The binding site on this ParB/Sulfiredoxin domain-containing protein, from a Rhodospirillaceae bacterium, posed a mixed chemical problem. Acidic side chains, serines and hydrophobic groups lay close together, so a binder had to cover nonpolar surface without stranding polar groups. All structures and binding effects described here were predicted by computation, and none was measured.

Target sequence: MSIKILRRPIKELIAECGLFHYPLWLTTDRPMISSDIHWALKTNFYLAPNDTRDPNLYMSAQSHAARVAWLIKFVDLAKVTITITDKKIVDGNHRMAACIYSEMEHINCVHLGSV

Starting nanobody sequence: QVQLVESGGGLVQAGDSLRLSCAASGRTSGIRAMAWFRQAPGKEREFVAAIRLKLELTYYADSVRGRFTISKDNAKNTVNLRMNSLKSEDTAIYYCAASEIPPGYEYYDGLEYAYWGQGTQVTVSS

Predicted starting complex, target first:
Amino acid sequence: MSIKILRRPIKELIAECGLFHYPLWLTTDRPMISSDIHWALKTNFYLAPNDTRDPNLYMSAQSHAARVAWLIKFVDLAKVTITITDKKIVDGNHRMAACIYSEMEHINCVHLGSV
Amino acid sequence: QVQLVESGGGLVQAGDSLRLSCAASGRTSGIRAMAWFRQAPGKEREFVAAIRLKLELTYYADSVRGRFTISKDNAKNTVNLRMNSLKSEDTAIYYCAASEIPPGYEYYDGLEYAYWGQGTQVTVSS
Repeated sequence: MSIKILRRPIKELIAECGLFHYPLWLTTDRPMISSDIHWALKTNFYLAPNDTRDPNLYMSAQSHAARVAWLIKFVDLAKVTITITDKKIVDGNHRMAACIYSEMEHINCVHLGSV
Repeated sequence: QVQLVESGGGLVQAGDSLRLSCAASGRTSGIRAMAWFRQAPGKEREFVAAIRLKLELTYYADSVRGRFTISKDNAKNTVNLRMNSLKSEDTAIYYCAASEIPPGYEYYDGLEYAYWGQGTQVTVSS
């Protein structure tokens, strides 16, 4: 089965998926906010994918923001892809947060699901 | 280095509509979001509405949702607040605010806004 990548407006996805603020990770100490991302970028506090300090291990808003800052700094956000099923992001929450913070107009999506 | 000027306040009757405008001038190229706050006598300043300027994503306090609309004019550094079905509890000084950081959860927190206007009085008589 070939994977179909759709380039979609972020404003549309925010409404469809109910993303009126950054994703809420279930095991975080508090919700991540824009100031956390701003601070991470200003101080070069980055957390690369597969870092041993992985955010799932540390469970802080600042660690999530460091992952988002890494994506903003080192990844071409025009080329990232997220996965959506049943109007929910099931993969790529940090990538979506990076695109929201950076005010990207579109993002690449893979839609999975029964319909 | 950014100046915000509110206009459009006044005295109206309950049930009326009113439109506030906020014009930004100066070094506005870094402004990412604008908001309205209000403060009634003897009360703390409270969030009313916010807009992220590029994507035009909007946020509202529960007390005004469905009655107030924040929007951006085509002159990209001006935002408006259309207030319909006004109530006496909407009486307040309305302040325009602006931020160089696009808000997330903090859109309601005045500390996240670096620039403020002088305010415009809205009075709703019953």

Numbering runs sequentially along each chain, not by an antibody scheme. Each candidate was made by mutating the current lead, the best binder so far, in its binding loops (CDRs).

## Candidate 1: Y105F and E106K

Benchmarked against the starting design, the Y105F/E106K variant ranked lower for predicted binding. In CDR3, Tyr105 had hydrogen-bonded to the target's Tyr22 backbone, and Glu106 to its Ser34. The mutations removed a hydroxyl and reversed a charge, possibly disrupting those bonds, but no reliable bound structure emerged. The starting design remained the lead.

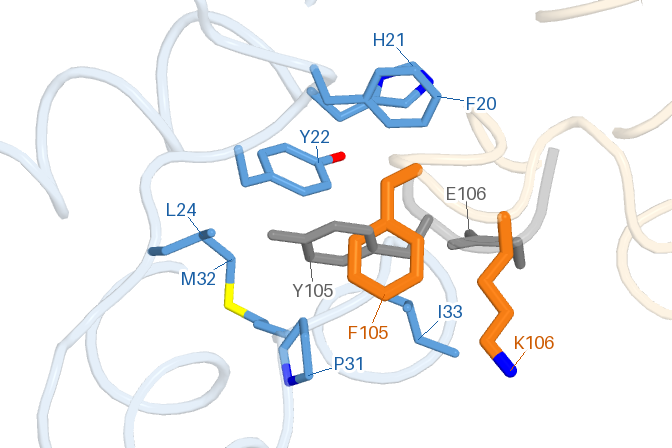
Y105F and E106K near target Tyr22, Pro31 and Ile33, with old side chains gray, new ones orange and target residues blue. Throughout, dashed lines are the polar contacts of just the one model drawn; the description keeps to bonds found in a majority of the models.

## Candidate 2: L55F and G104R

L55F with G104R seemed to diminish predicted affinity. Leu55 in CDR2 had rested against target Glu103 and Glu105, while the Gly104 backbone in CDR3 hydrogen-bonded to target Ser34. The variant could not be placed with confidence. Glycine permits backbone shapes that other residues resist, so arginine may have distorted the loop.

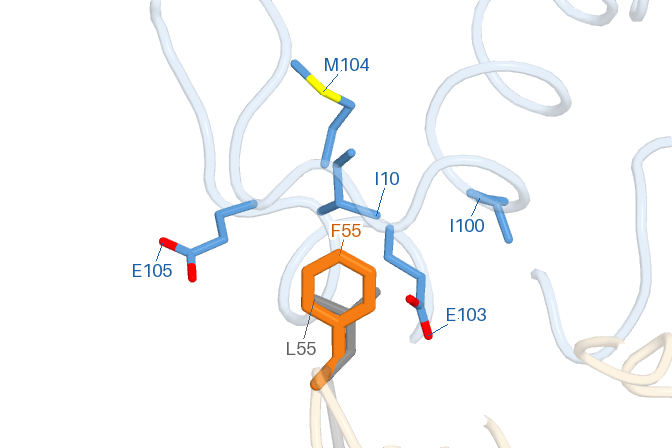
L55F beside target Glu103, Met104 and Glu105.

## Candidate 3: L55R and P103L

In the L55R/P103L variant, modelled recognition of the target was better. Binder position 55 traded a backbone hydrogen bond with target Lys11 for a bond to the Glu103 backbone, and still lay against Glu103 and Glu105. Its positive charge plausibly suited these acidic neighbors.

In CDR3, Leu103 only grazed the target, as proline had, while binder Glu106 gained a bond to the target's Ser35 backbone. Neither mutation was tested alone, and both passed into the new lead.

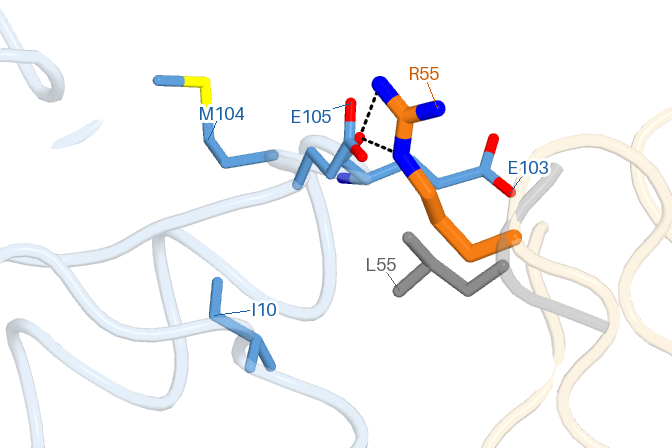
L55R beside target Glu103 and Glu105.

## Candidate 4: E106Y and E112L

The E106Y/E112L variant was predicted to bind far worse than the current lead. In CDR3, Glu106 had hydrogen-bonded to the backbone of target Ser34 and Ser35, and Glu112 to Ser35. No dependable complex was obtained, but losing both carboxylates probably deprived this polar patch of good partners.

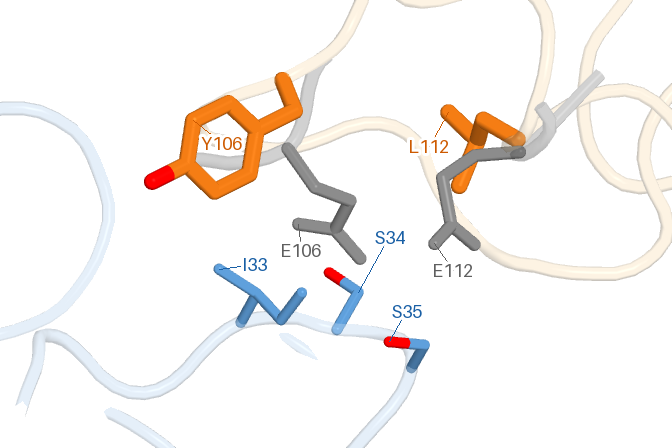
E106Y and E112L near target Ile33, Ser34 and Ser35.

## Candidate 5: I101D and P102L

Carrying I101D and P102L, the nanobody was expected to bind much more weakly than the current lead. In CDR3, Ile101 had fitted against target Ser34, Ser35 and His38, and Pro102 against Tyr101 and Glu103. The new arrangement was uncertain. Burying a charge and loosening the loop were both plausible costs.

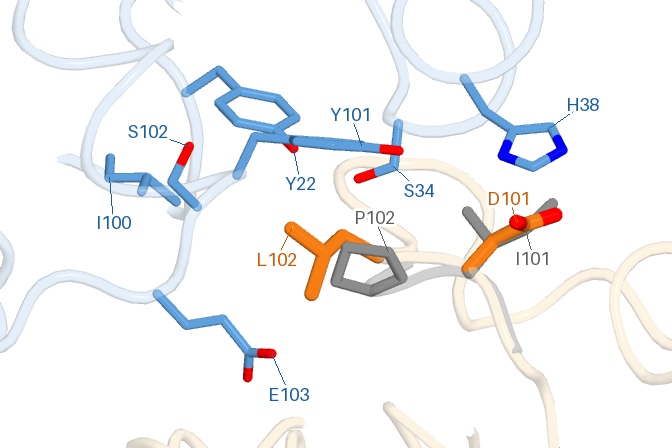
I101D and P102L, overlaid on the earlier pose, near target Ser34, His38 and Tyr101.

## Candidate 6: L103P and E106D

The L103P and E106D mutations severely compromised computed affinity. The first restored the original proline at a position of marginal contact. The second kept the charge of binder Glu106 but shortened its reach, perhaps too much for the backbone of target Ser34 and Ser35. No trustworthy structure was available to confirm this.

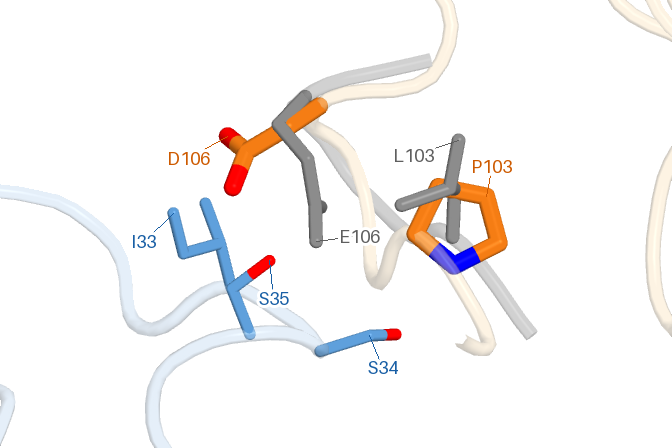
L103P and E106D, overlaid on the earlier pose, near target Ser34 and Ser35.

## Candidate 7: L57E and E112T

Compared with the current lead, the L57E/E112T variant ranked lower for predicted binding. Position 57 in CDR2 lost its contact with target Lys11, and Thr112 merely brushed target Ser35, where the longer glutamate had made a hydrogen bond. Binder Arg52 and Arg55 also lost their bonds to the target backbone, suggesting a wider disturbance of CDR2.

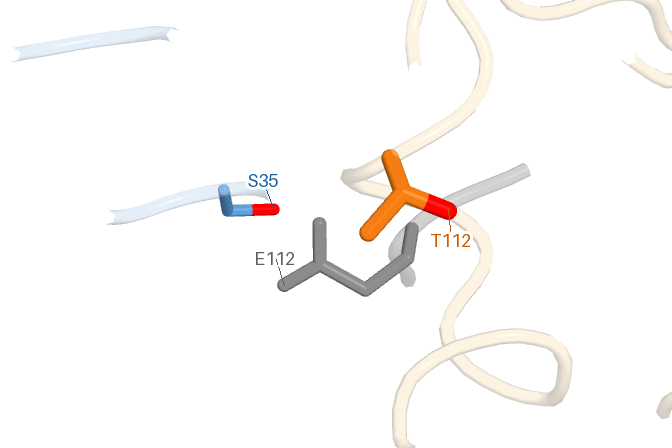
E112T beside target Ser35.

## Candidate 8: R52K and Y105F

R52K with Y105F seemed to enhance predicted affinity greatly. The binder shifted, and its ring at position 105 left target Leu24 and Pro31 to settle against Leu19, Phe20, His21, Tyr22 and Ile100. This largely hydrophobic patch plausibly favored a ring without a hydroxyl. Binder Glu106 also regained a hydrogen bond to target Ser34.

In CDR2, Lys52 gave up arginine's bonds to target His21 and the Ile100 backbone, and in CDR1, Arg32 lost its salt bridge to target Glu103. Y105F had also appeared in the unsuccessful first candidate, so its partner mutation evidently mattered. The pair was carried forward in the new lead.

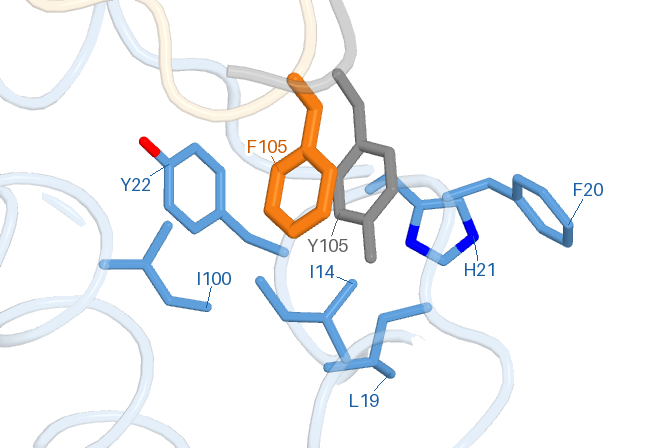
Y105F among target Leu19, Phe20, Tyr22 and Ile100, with the old binder overlaid on the new pose.

## Candidate 9: I101L and L103S

In the I101L/L103S variant, modelled recognition was far poorer. Binder Ile101 had nestled against target Ser34, Ser35 and His38, whereas Leu103 had hardly touched Ser34. Leucine keeps isoleucine's hydrophobicity but moves its branch, so shape may have mattered at position 101. The complex was unresolved, however, and the serine could have contributed.

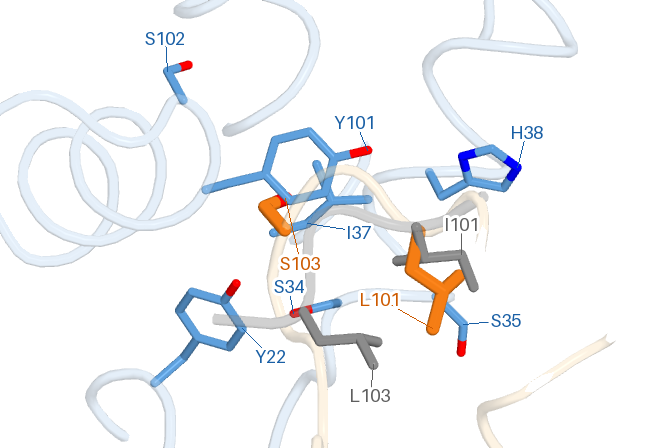
I101L and L103S, overlaid on the earlier pose, near target Ser34, Ser35 and His38.

## Candidate 10: K54N and P102F

The K54N/P102F variant bound far worse, according to the prediction. In CDR2, Lys54 had lain against target Glu103 and hydrogen-bonded to the Ser102 backbone, whereas Asn54 bonded to Glu103. Binder Phe102 kept proline's contact with target Tyr101 and added Glu103. These contacts did not explain the drop, though lost positive charge or loop rigidity might.

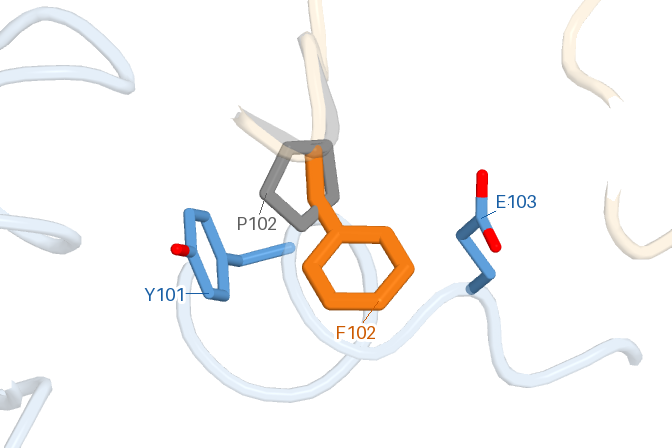
P102F beside target Tyr101 and Glu103.

## Candidate 11: E100D and P102L

Carrying E100D and P102L, the nanobody was predicted to be a far weaker binder than the current lead. In CDR3, Glu100 had skimmed target His38 and Pro102 had leaned on Tyr101, but neither replacement held a steady contact. Binder Lys54 and Ile101 also parted from target Glu103 and Ser34, respectively, consistent with proline helping to organize the interface.

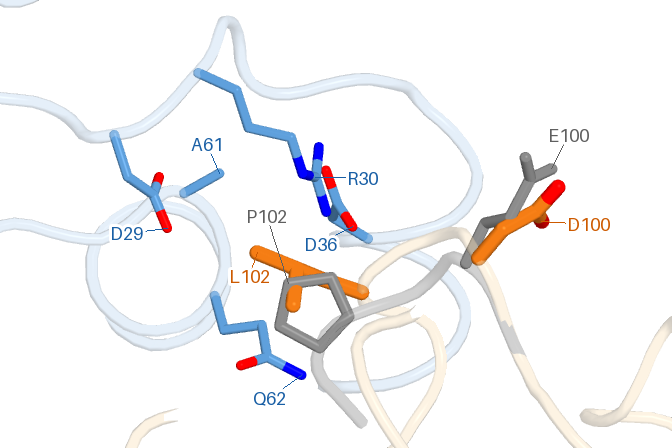
E100D and P102L with target Asp29, Arg30 and Asp36, the old binder overlaid on the new pose.

## Candidate 12: I101P and L103N

The I101P and L103N mutations sharply reduced computed affinity. No clear binding geometry emerged. Binder Leu103 had offered little contact to lose, so a likelier cause was proline at position 101, which constrains the backbone and could hardly copy isoleucine's fit against target Ser34, Ser35 and His38.

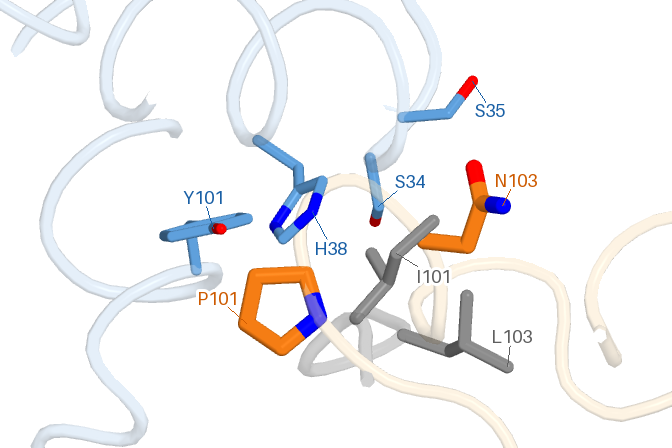
I101P and L103N, overlaid on the earlier pose, near target Ser34 and His38.

## Candidate 13: R55P and F105Y

Set against the current lead, the R55P/F105Y variant ranked far lower for predicted binding. Proline removed the charge behind the lead's salt bridge from Arg55 to target Glu105. Tyrosine returned a hydroxyl to the ring that had sat against target Leu19, Phe20 and Ile100. Either could have hurt, and the variant's placement was too uncertain to say which.

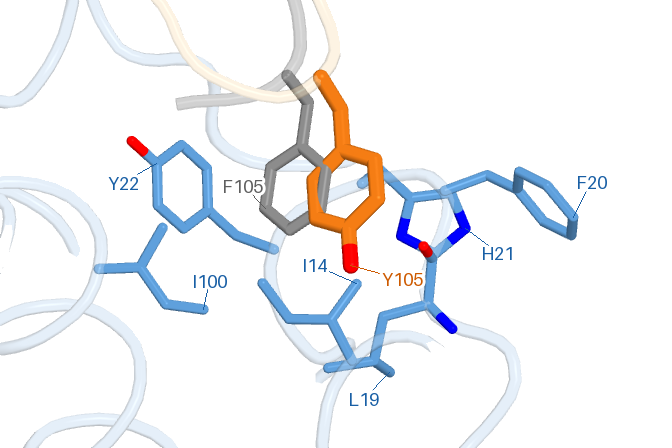
F105Y, overlaid on the earlier pose, among target Leu19, Phe20 and Ile100.

## Candidate 14: A33T and Y107W

A33T with Y107W seemed to enhance modelled affinity. Neither position 33 in CDR1 nor 107 in CDR3 steadily touched the target, before or after. Binder Arg32 nevertheless recovered its salt bridge to target Glu103, so the larger side chains may have acted indirectly by supporting the loops. Both were kept in the new lead.

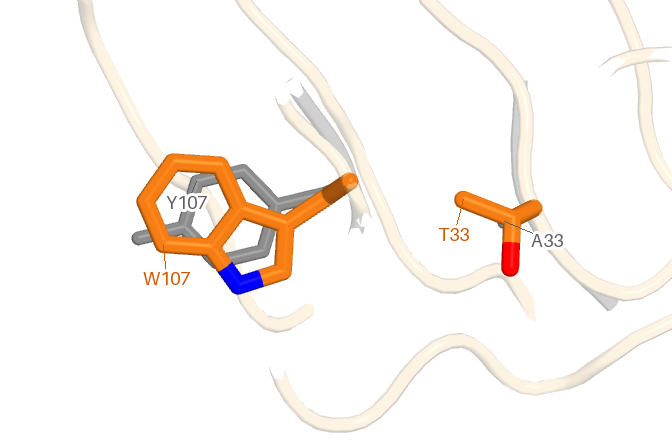
A33T and Y107W, with no target residue close enough to draw.

## Candidate 15: K52Y and E106W

In the K52Y/E106W variant, predicted recognition was much poorer. Binder Tyr52 lost lysine's contact with target Glu103. Trp106 abandoned glutamate's hydrogen bonds to target Ser34 and lay against Phe20, His21, Tyr22 and Ile100, the patch that binder Phe105 had occupied. The shifted binder gained some contacts, but its Lys54 and Arg55 left the target's acidic loop, apparently a poor exchange.

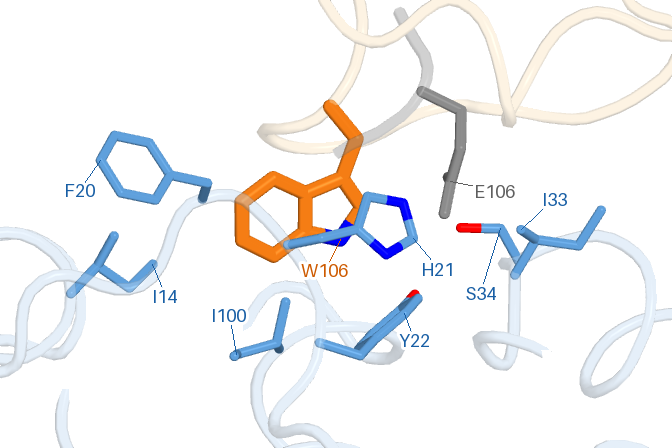
E106W with target Phe20, Tyr22, Ser34 and Ile100.

## What the predictions favored

The best design was candidate 14, which combined A33T, R52K, L55R, P103L, Y105F and Y107W. It ranked far above the start for predicted binding, with a confidently modelled interface.

Final sequence: QVQLVESGGGLVQAGDSLRLSCAASGRTSGIRTMAWFRQAPGKEREFVAAIKLKRELTYYADSVRGRFTISKDNAKNTVNLRMNSLKSEDTAIYYCAASEIPLGFEWYDGLEYAYWGQGTQVTVSS

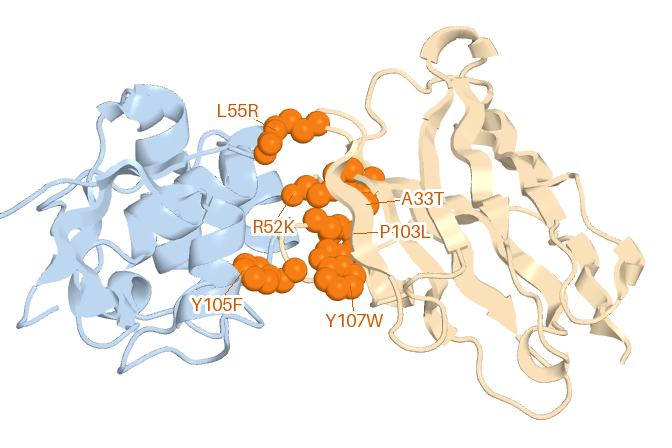
The final complex, with the target pale blue, the binder pale orange and mutated side chains as orange spheres.

The predictions favored positive side chains facing the target's acidic loop: binder Arg32, Lys52, Lys54 and Arg55 all met Glu103, and Arg55 paired with Glu105. They also favored a nonpolar ring, Phe105, against the target patch spanning Leu19 to Tyr22 and Ile100. Around target Ser34, they favored branched Ile101 for packing, with the Gly104 backbone and the long, acidic Glu106 for hydrogen bonding. Beside these, rigid Pro102 met target Tyr101.

The changes to avoid were replacements of binder Ile101, Pro102 or Glu106, even conservative ones, and loss of positive charge at positions 54 or 55. Because mutations always came in pairs, each of these single-residue preferences remained an inference.